Redesigning a nanobody against a bacterial endonuclease

The target was an endonuclease from Candidatus Roizmanbacteria, or possibly one domain of it. The modelled site spanned strands, neighbouring helices and a lysine-rich tail.

Target sequence: MHYFYILRCSGNSLYCGQTTSIGRRIKEHNEDPKKSARYTWGRRPVRLVYFEEYKTLSDVLKRELEVKSWTKKKKELLVESWKAGKK

Starting nanobody: QVQLQESGGGLVQAGGSLRLSCAASGSTSSINYMGWYRQAPGKEREFVAGILSDGFTFYADSVKGRFTISRDNDTVYLQMNSLKPEDTAVYYCAAILSGMVGTPGGLFYWGQGTQVTVSS

Predicted structure:
């Protein structure tokens, strides 16, 4: 399975990514300077605030590109819907 | 189709502990995520703790270090320690199934809730 995810960074910014393992990837962002992203390394600690599951790499990459192009406000609406468990 | 049944709520004194359980039935092999949410009177429902199918756990800041989510097969638990009056709420179990591809904010399946009341 492939995951699209959003992290809350220090300073309240958001980071979008994709992975096959959310737990491993969040640990890498917080603890491994070689495997982290430049953006998240400087804004640790980061925490999971949203995710979606996809069966294929192609589908998760499409979603990642789509959401990365959004404004912060639009990303925040997505995060808030997940935190509330909104249908 | 998944049905969720919470149990373990009740009245407890501040500083005490409770353990909530959520039993899932139905198409449970497809569960990707299970979590606990709570709603206090007059407030919006809020996230408490979540566990992914790979065992990764994550928590709201307000409960981190006091609450522990765990999973044993199709049952998810919330161990709540050092309870405070502000933890008083109806606690809901939630699940998201695998194959809910492209559903932003998730199609959550919900339990009916269990009341937790923490007296001072």
């Amino acid at each position: 399975m492939h995951y699209f995810y959003i992290l809350r960074c220090s300073g309240n910014s958001l980071y979008c990514g994709q992975t096959t393992s959310i737990g491993r990837r969040i640990k890498e962002h917080n603890e491994d300077p070689k495997k982290s992203a430049r953006y998240t390394w400087g804004r640790r600690p980061v925490r999971l605030v949203y995710f979606e599951e996809y069966k294929t790499l192609s589908d998760v990459l499409k979603r990642e590109l789509e959401v990365k192009s959004w404004t912060k406000k639009k990303k925040e609406l997505l995060v808030e819907s997940w935190k509330a468990g909104k249908k | 189709q998944v049905q969720l049944q919470e149990s373990g709520g009740g009245l407890v004194q501040a500083g005490g502990s409770l353990r909530l359980s959520c039993a899932a039935s139905g198409s449970t092999s497809s569960i990707n995520y299970m979590g606990w949410y709570r709603q206090a009177p007059g407030k919006e429902r809020e996230f408490v703790a979540g566990i992914l199918s790979d065992g990764f756990t994550f928590y709201a800041d307000s409960v981190k270090g006091r609450f522990t989510i765990s999973r044993d097969n199709d049952t998810v638990y919330l161990q709540m320690n050092s309870l405070k009056p502000e933890d008083t709420a109806v606690y809901y179990c939630a699940a998201i199934l695998s194959g809910m591809v492209g559903t932003p904010g998730g199609l959550f399946y919900w339990g009916q809730g269990t009341q937790v009341t923490v007296s001072s």

All structures and outcomes here were computed rather than measured, and real binding may differ. Numbering runs sequentially along each chain. Target residues are marked as such; all others belong to the binder, whose variable loops are CDR1, CDR2 and CDR3. Each variant was compared with the current lead, initially the starting nanobody.

The first variant combined F58H in CDR2 with P104V in CDR3. F58 had rested on target L48 and W82, while P104 grazed target Y50, E52, R63 and L78. Predicted binding was severely impaired. The binder could not be placed reliably, leaving the cause unclear.

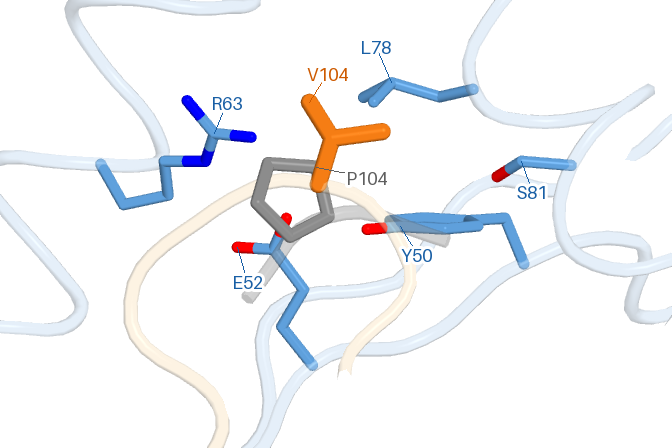
P104V near target Y50, E52 and R63, with the old side chain gray, the new one orange and target residues blue. In every panel, a dashed line is a polar contact in that particular model; a bond that most other predictions lack is treated as absent in the text.

Next came D54I in CDR2 and T103H in CDR3. D54 had skimmed target S21, I22 and G23, and T103 target Y50 and E52. These changes were predicted to weaken binding greatly. No dependable complex emerged, suggesting that even lightly engaged positions can matter.

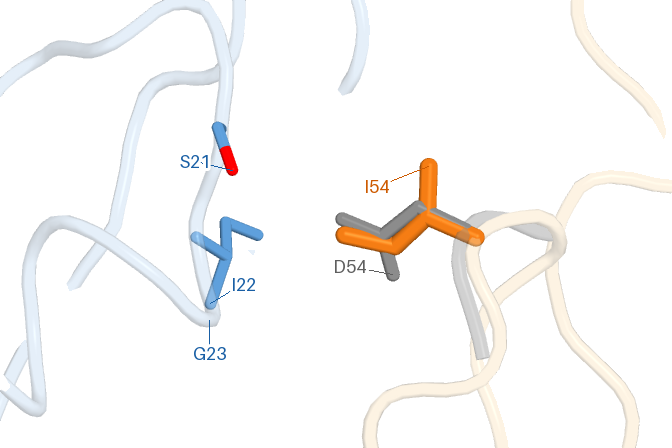
D54I overlaid on the earlier pose, beside target S21, I22 and G23.

F58Y added a hydroxyl to the ring against target L48 and W82, while G105L replaced a CDR3 glycine whose backbone hydrogen-bonded to target Y50. The current lead remained the better predicted binder. The variant's placement was uncertain, though either addition might have caused crowding.

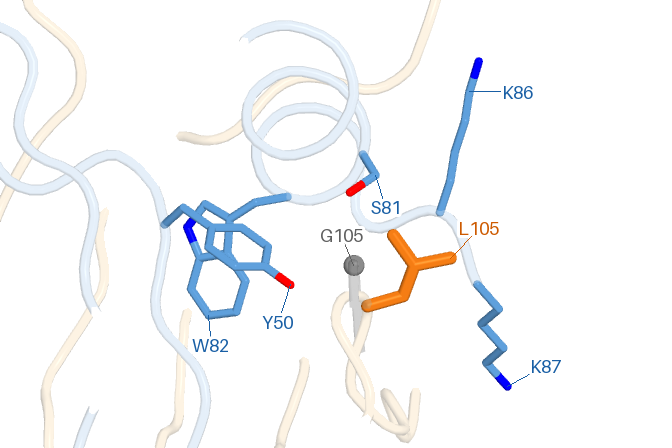
G105L near target Y50, S81 and W82.

N32Q lengthened a CDR1 side chain that hydrogen-bonded to target Y3, and was paired with D54I near target I22. The modelled hold became far looser, with no trustworthy contacts to read. D54I had now featured in two setbacks, but never alone.

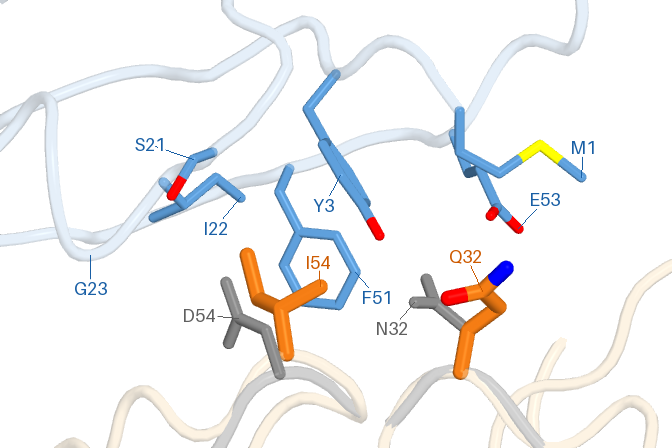
N32Q and D54I overlaid on the earlier pose, near target Y3 and I22.

L52F, F56Y and F58H reshaped CDR2. L52 had touched target I22 and F51; F56, target I22, G23, I26 and L48; and F58, target L48 and W82. This variant was predicted to bind more strongly and became the current lead. F52 additionally reached target L48, Y56 kept the old contacts, and H58 retained only target L48. Elsewhere, S98 lost its hydrogen bond to target E53. The larger residue at 52 plausibly filled the hydrophobic patch better, although its contribution was not isolated.

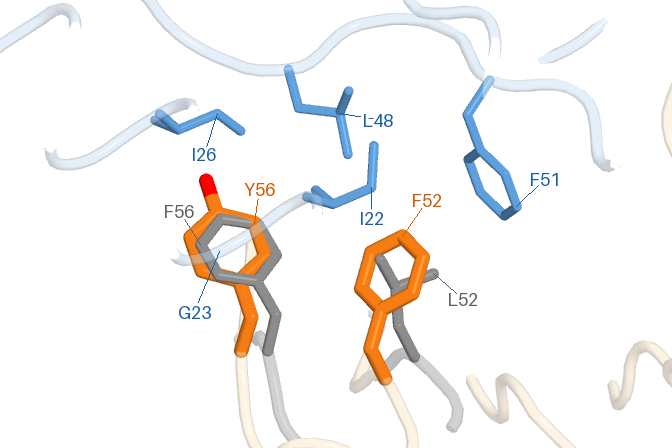
L52F and F56Y beside target I22, I26, L48 and F51.

Y33F removed the hydroxyl from a CDR1 ring lying against target F51 and W82, and P104D replaced a proline now resting on target Y54. Computed binding was badly impaired, and the binder's position became uncertain. Losing the hydroxyl or trading a rigid ring for a charge could have been responsible.

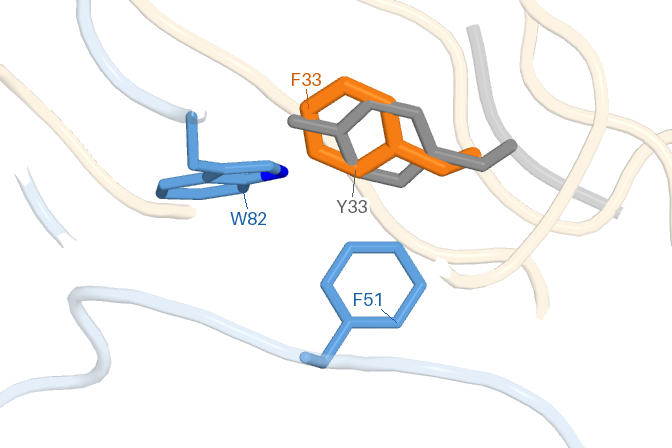
Y33F beside target F51 and W82.

Y33F, at the same aromatic contact, was then combined with S98T and G105N in CDR3. S98 had brushed target M1 and E53, and G105 target F51, E52 and E53. Together they sharply weakened predicted binding. No reliable structure resulted, but glycine permits unusual backbone shapes that this loop may have needed.

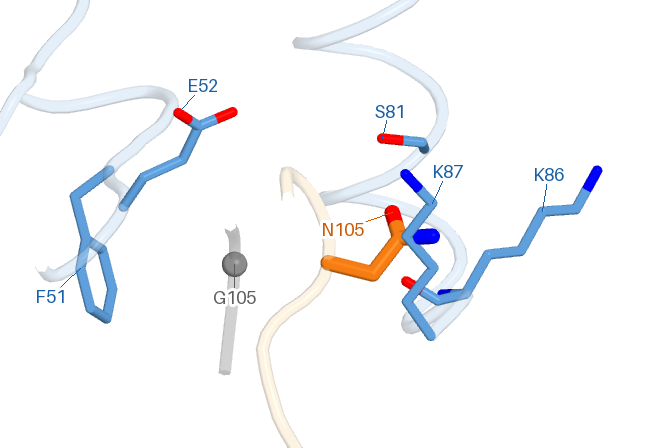
G105N overlaid on the earlier pose, near target F51, E52 and S81.

Y33V and F108N removed two aromatic rings, one against target F51 and W82, the other, in CDR3, against target W82, G85 and K87. The current lead was expected to bind far better. The variant had no convincing placement, perhaps because too much packing around target W82 was lost.

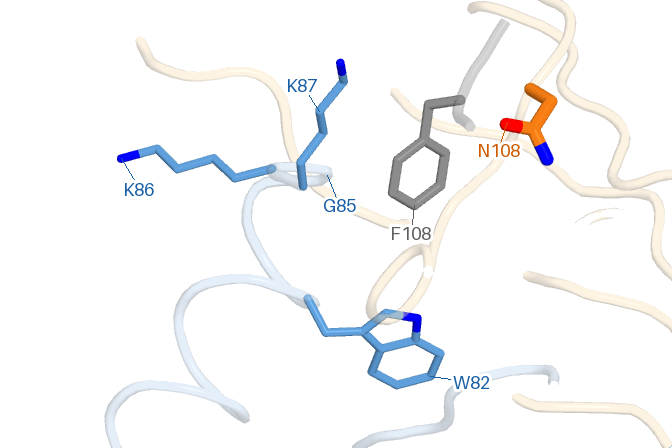
F108N near target W82, G85 and K87.

Y56K and H58S replaced the rings covering target I22, G23, I26 and L48. They left the predicted grip much looser. The new contacts were uncertain, but a charged chain and a small polar residue probably suited this hydrophobic surface poorly.

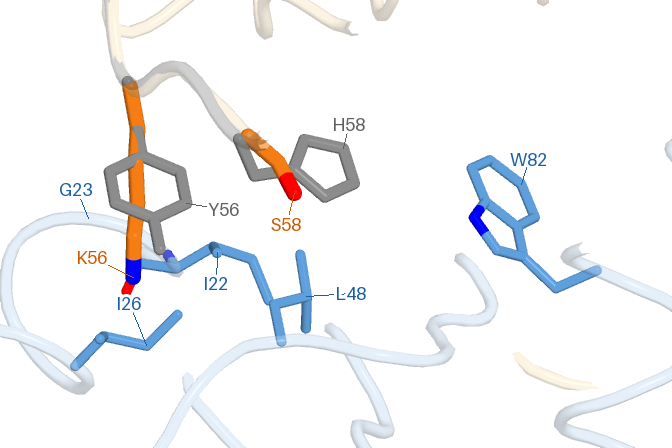
Y56K and H58S overlaid on the earlier pose, near target I22, I26 and L48.

Y56L put a branched side chain on that same patch, while G99K altered a CDR3 glycine that grazed target M1. The variant was predicted to bind much less strongly and could not be positioned with confidence. Position 56 may have needed a flat ring, although the added lysine could equally have been the cause.

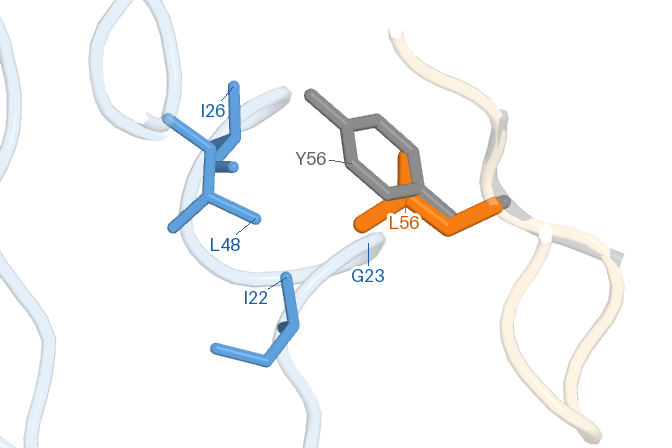
Y56L overlaid on the earlier pose, beside target I22, I26 and L48.

N32S shortened a residue now hydrogen-bonded to target E53, and T103R replaced one in faint contact with it. Predicted binding improved, and both changes were kept. S32 preserved the bond, R103 found no consistent partner, and framework F47 gained contact with target W82. These contacts did not clearly explain the gain.

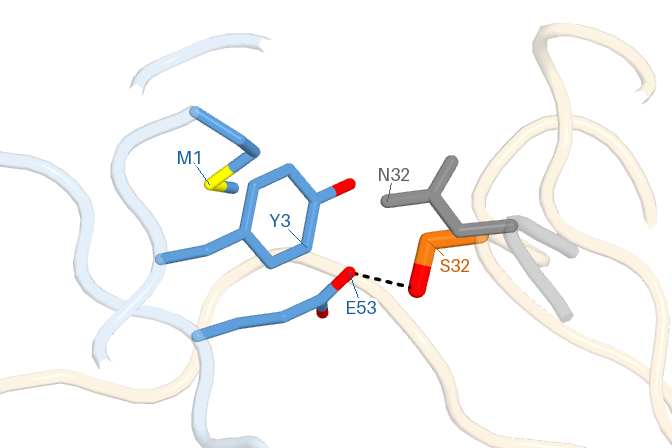
N32S near target M1, Y3 and E53.

Y56F restored the original ring against target I22, G23 and I26, while F108D replaced the ring on target W82 and G85. The pair strengthened modelled binding and was carried forward. F56 kept those contacts, D108 had no stable partner, and S98 settled against target M1. Apparently neither the hydroxyl at 56 nor the ring at 108 was essential. An acid may also have suited the target's nearby lysines.

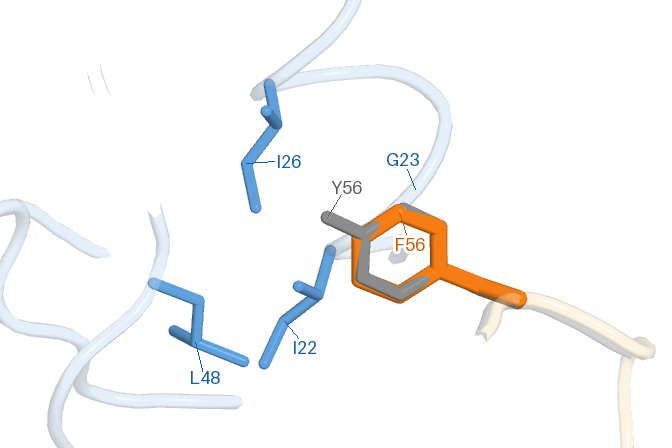
Y56F beside target I22, G23 and I26.

S98Y and G99L enlarged two CDR3 residues. S98 had rested on target M1, while G99 skimmed target M1 and K55. The current lead stayed ahead in predicted binding. Y98 met target M1, L99 met target K55, and other packing appeared, but F47 left target W82 and G105 lost a backbone hydrogen bond to target E53. The added bulk may have shifted the loop unfavorably.

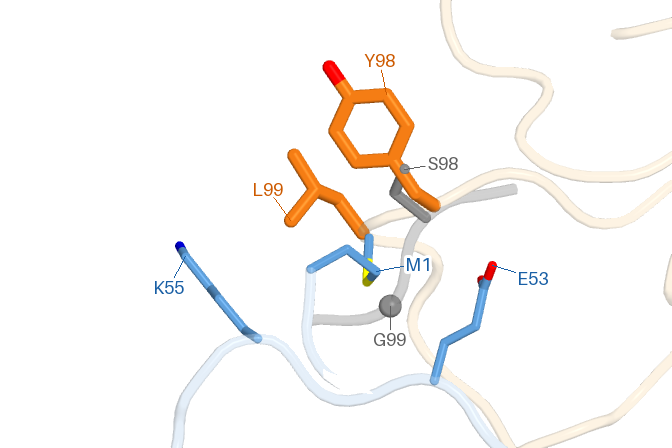
S98Y and G99L near target M1, E53 and K55.

G102A and L107P also lay in CDR3, where G102 had no regular partner and L107 leaned on target W82. They tightened the predicted hold, giving a new current lead. A102 touched target Y54, P107 target G85, and I96 target W82. R103 hydrogen-bonded to target Y54, though it approached the like-charged target R63. F52, S98 and P104 each lost some packing. Both changes restrict backbone motion, so they may have steadied a useful loop shape.

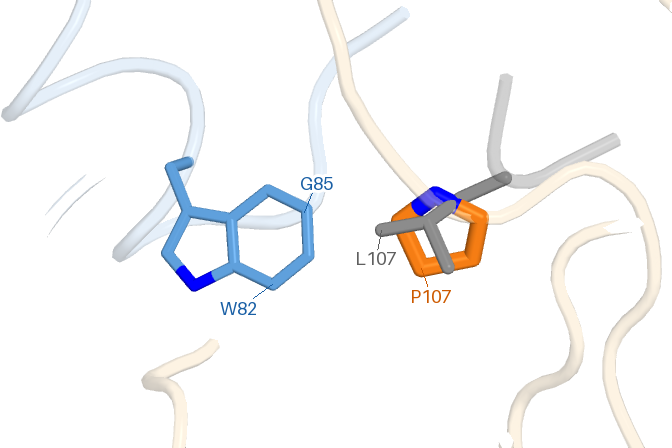
L107P beside target W82 and G85.

S98Q, G106P and P107V followed in the same loop. S98 had brushed target M1 and E53, the G106 backbone hydrogen-bonded to target K87, and P107 sat on target G85. The variant was computed to bind far less strongly. Q98 reached target M1 and P106 target W82, but V107 only grazed target K87. The backbone bonds from positions 105 and 106 disappeared, as did E44's contact with target A84. Moving the proline probably distorted the loop.

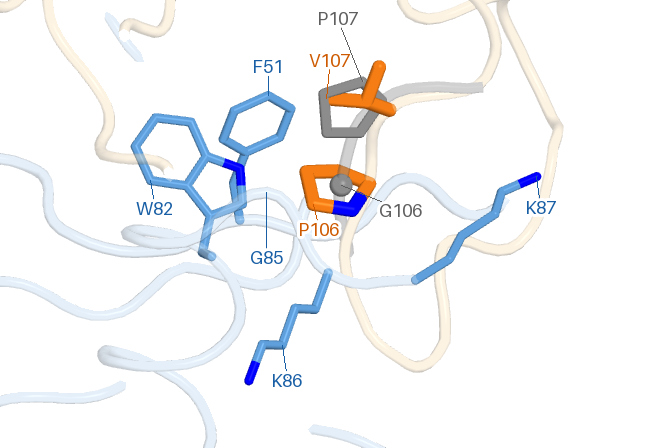
G106P and P107V near target W82, G85 and K87.

F52Y added a hydroxyl to the ring against target I22, L48 and F51. Alongside it, R103S removed an arginine that contacted target Y54 and R63 and formed a salt bridge with target E66. Predicted binding was greatly impaired, with no credible arrangement of the complex. Burying a hydroxyl or losing the arginine's partners could explain this.

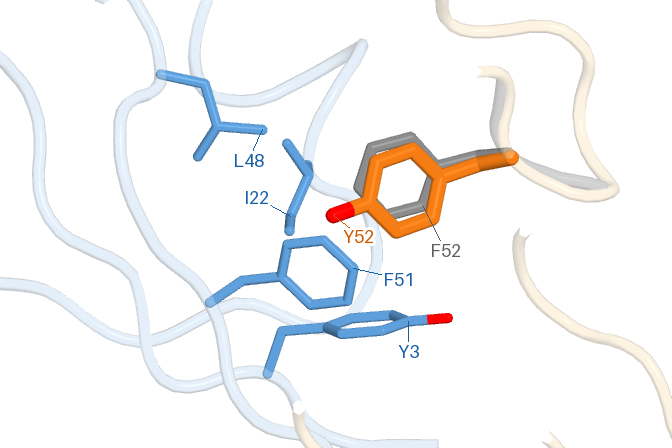
F52Y overlaid on the earlier pose, near target I22, L48 and F51.

The best design was therefore the variant that introduced G102A and L107P. It also carried N32S, L52F, F58H, T103R and F108D, with position 56 back to phenylalanine. Its interface was confidently modelled, and its predicted binding was far better than at the start.

Final sequence: QVQLQESGGGLVQAGGSLRLSCAASGSTSSISYMGWYRQAPGKEREFVAGIFSDGFTHYADSVKGRFTISRDNDTVYLQMNSLKPEDTAVYYCAAILSGMVARPGGPDYWGQGTQVTVSS

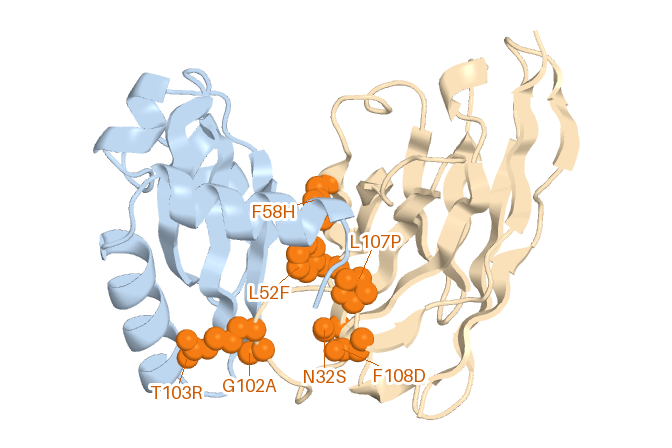
The final complex, with the target pale blue, the binder pale orange and side chains that differ from the start as orange spheres.

Overall, the predictions favored rings over the target's hydrophobic face: Y33 on target F51 and W82, supported by I96, and F52, F56 and H58 across the patch around target I22 and L48. Position 56 accepted tyrosine too. At the edges they favored polar partners, with S32 bonding to target E53, R103 pairing with target E66 and, in the final model, D108 with target K87. The unchanged framework residues Y37, E44, R45, F47 and W110 held the target's last helix and tail, while D61 paired with target R47.

In CDR3, the predictions favored compact A102 and P107, with P104, G105 and G106 retained. They disfavored variants that replaced those three, altered Y33, stripped rings from CDR2, enlarged positions 98 and 99, or carried D54I. Because changes always came in groups, these preferences apply most safely to the combinations tried.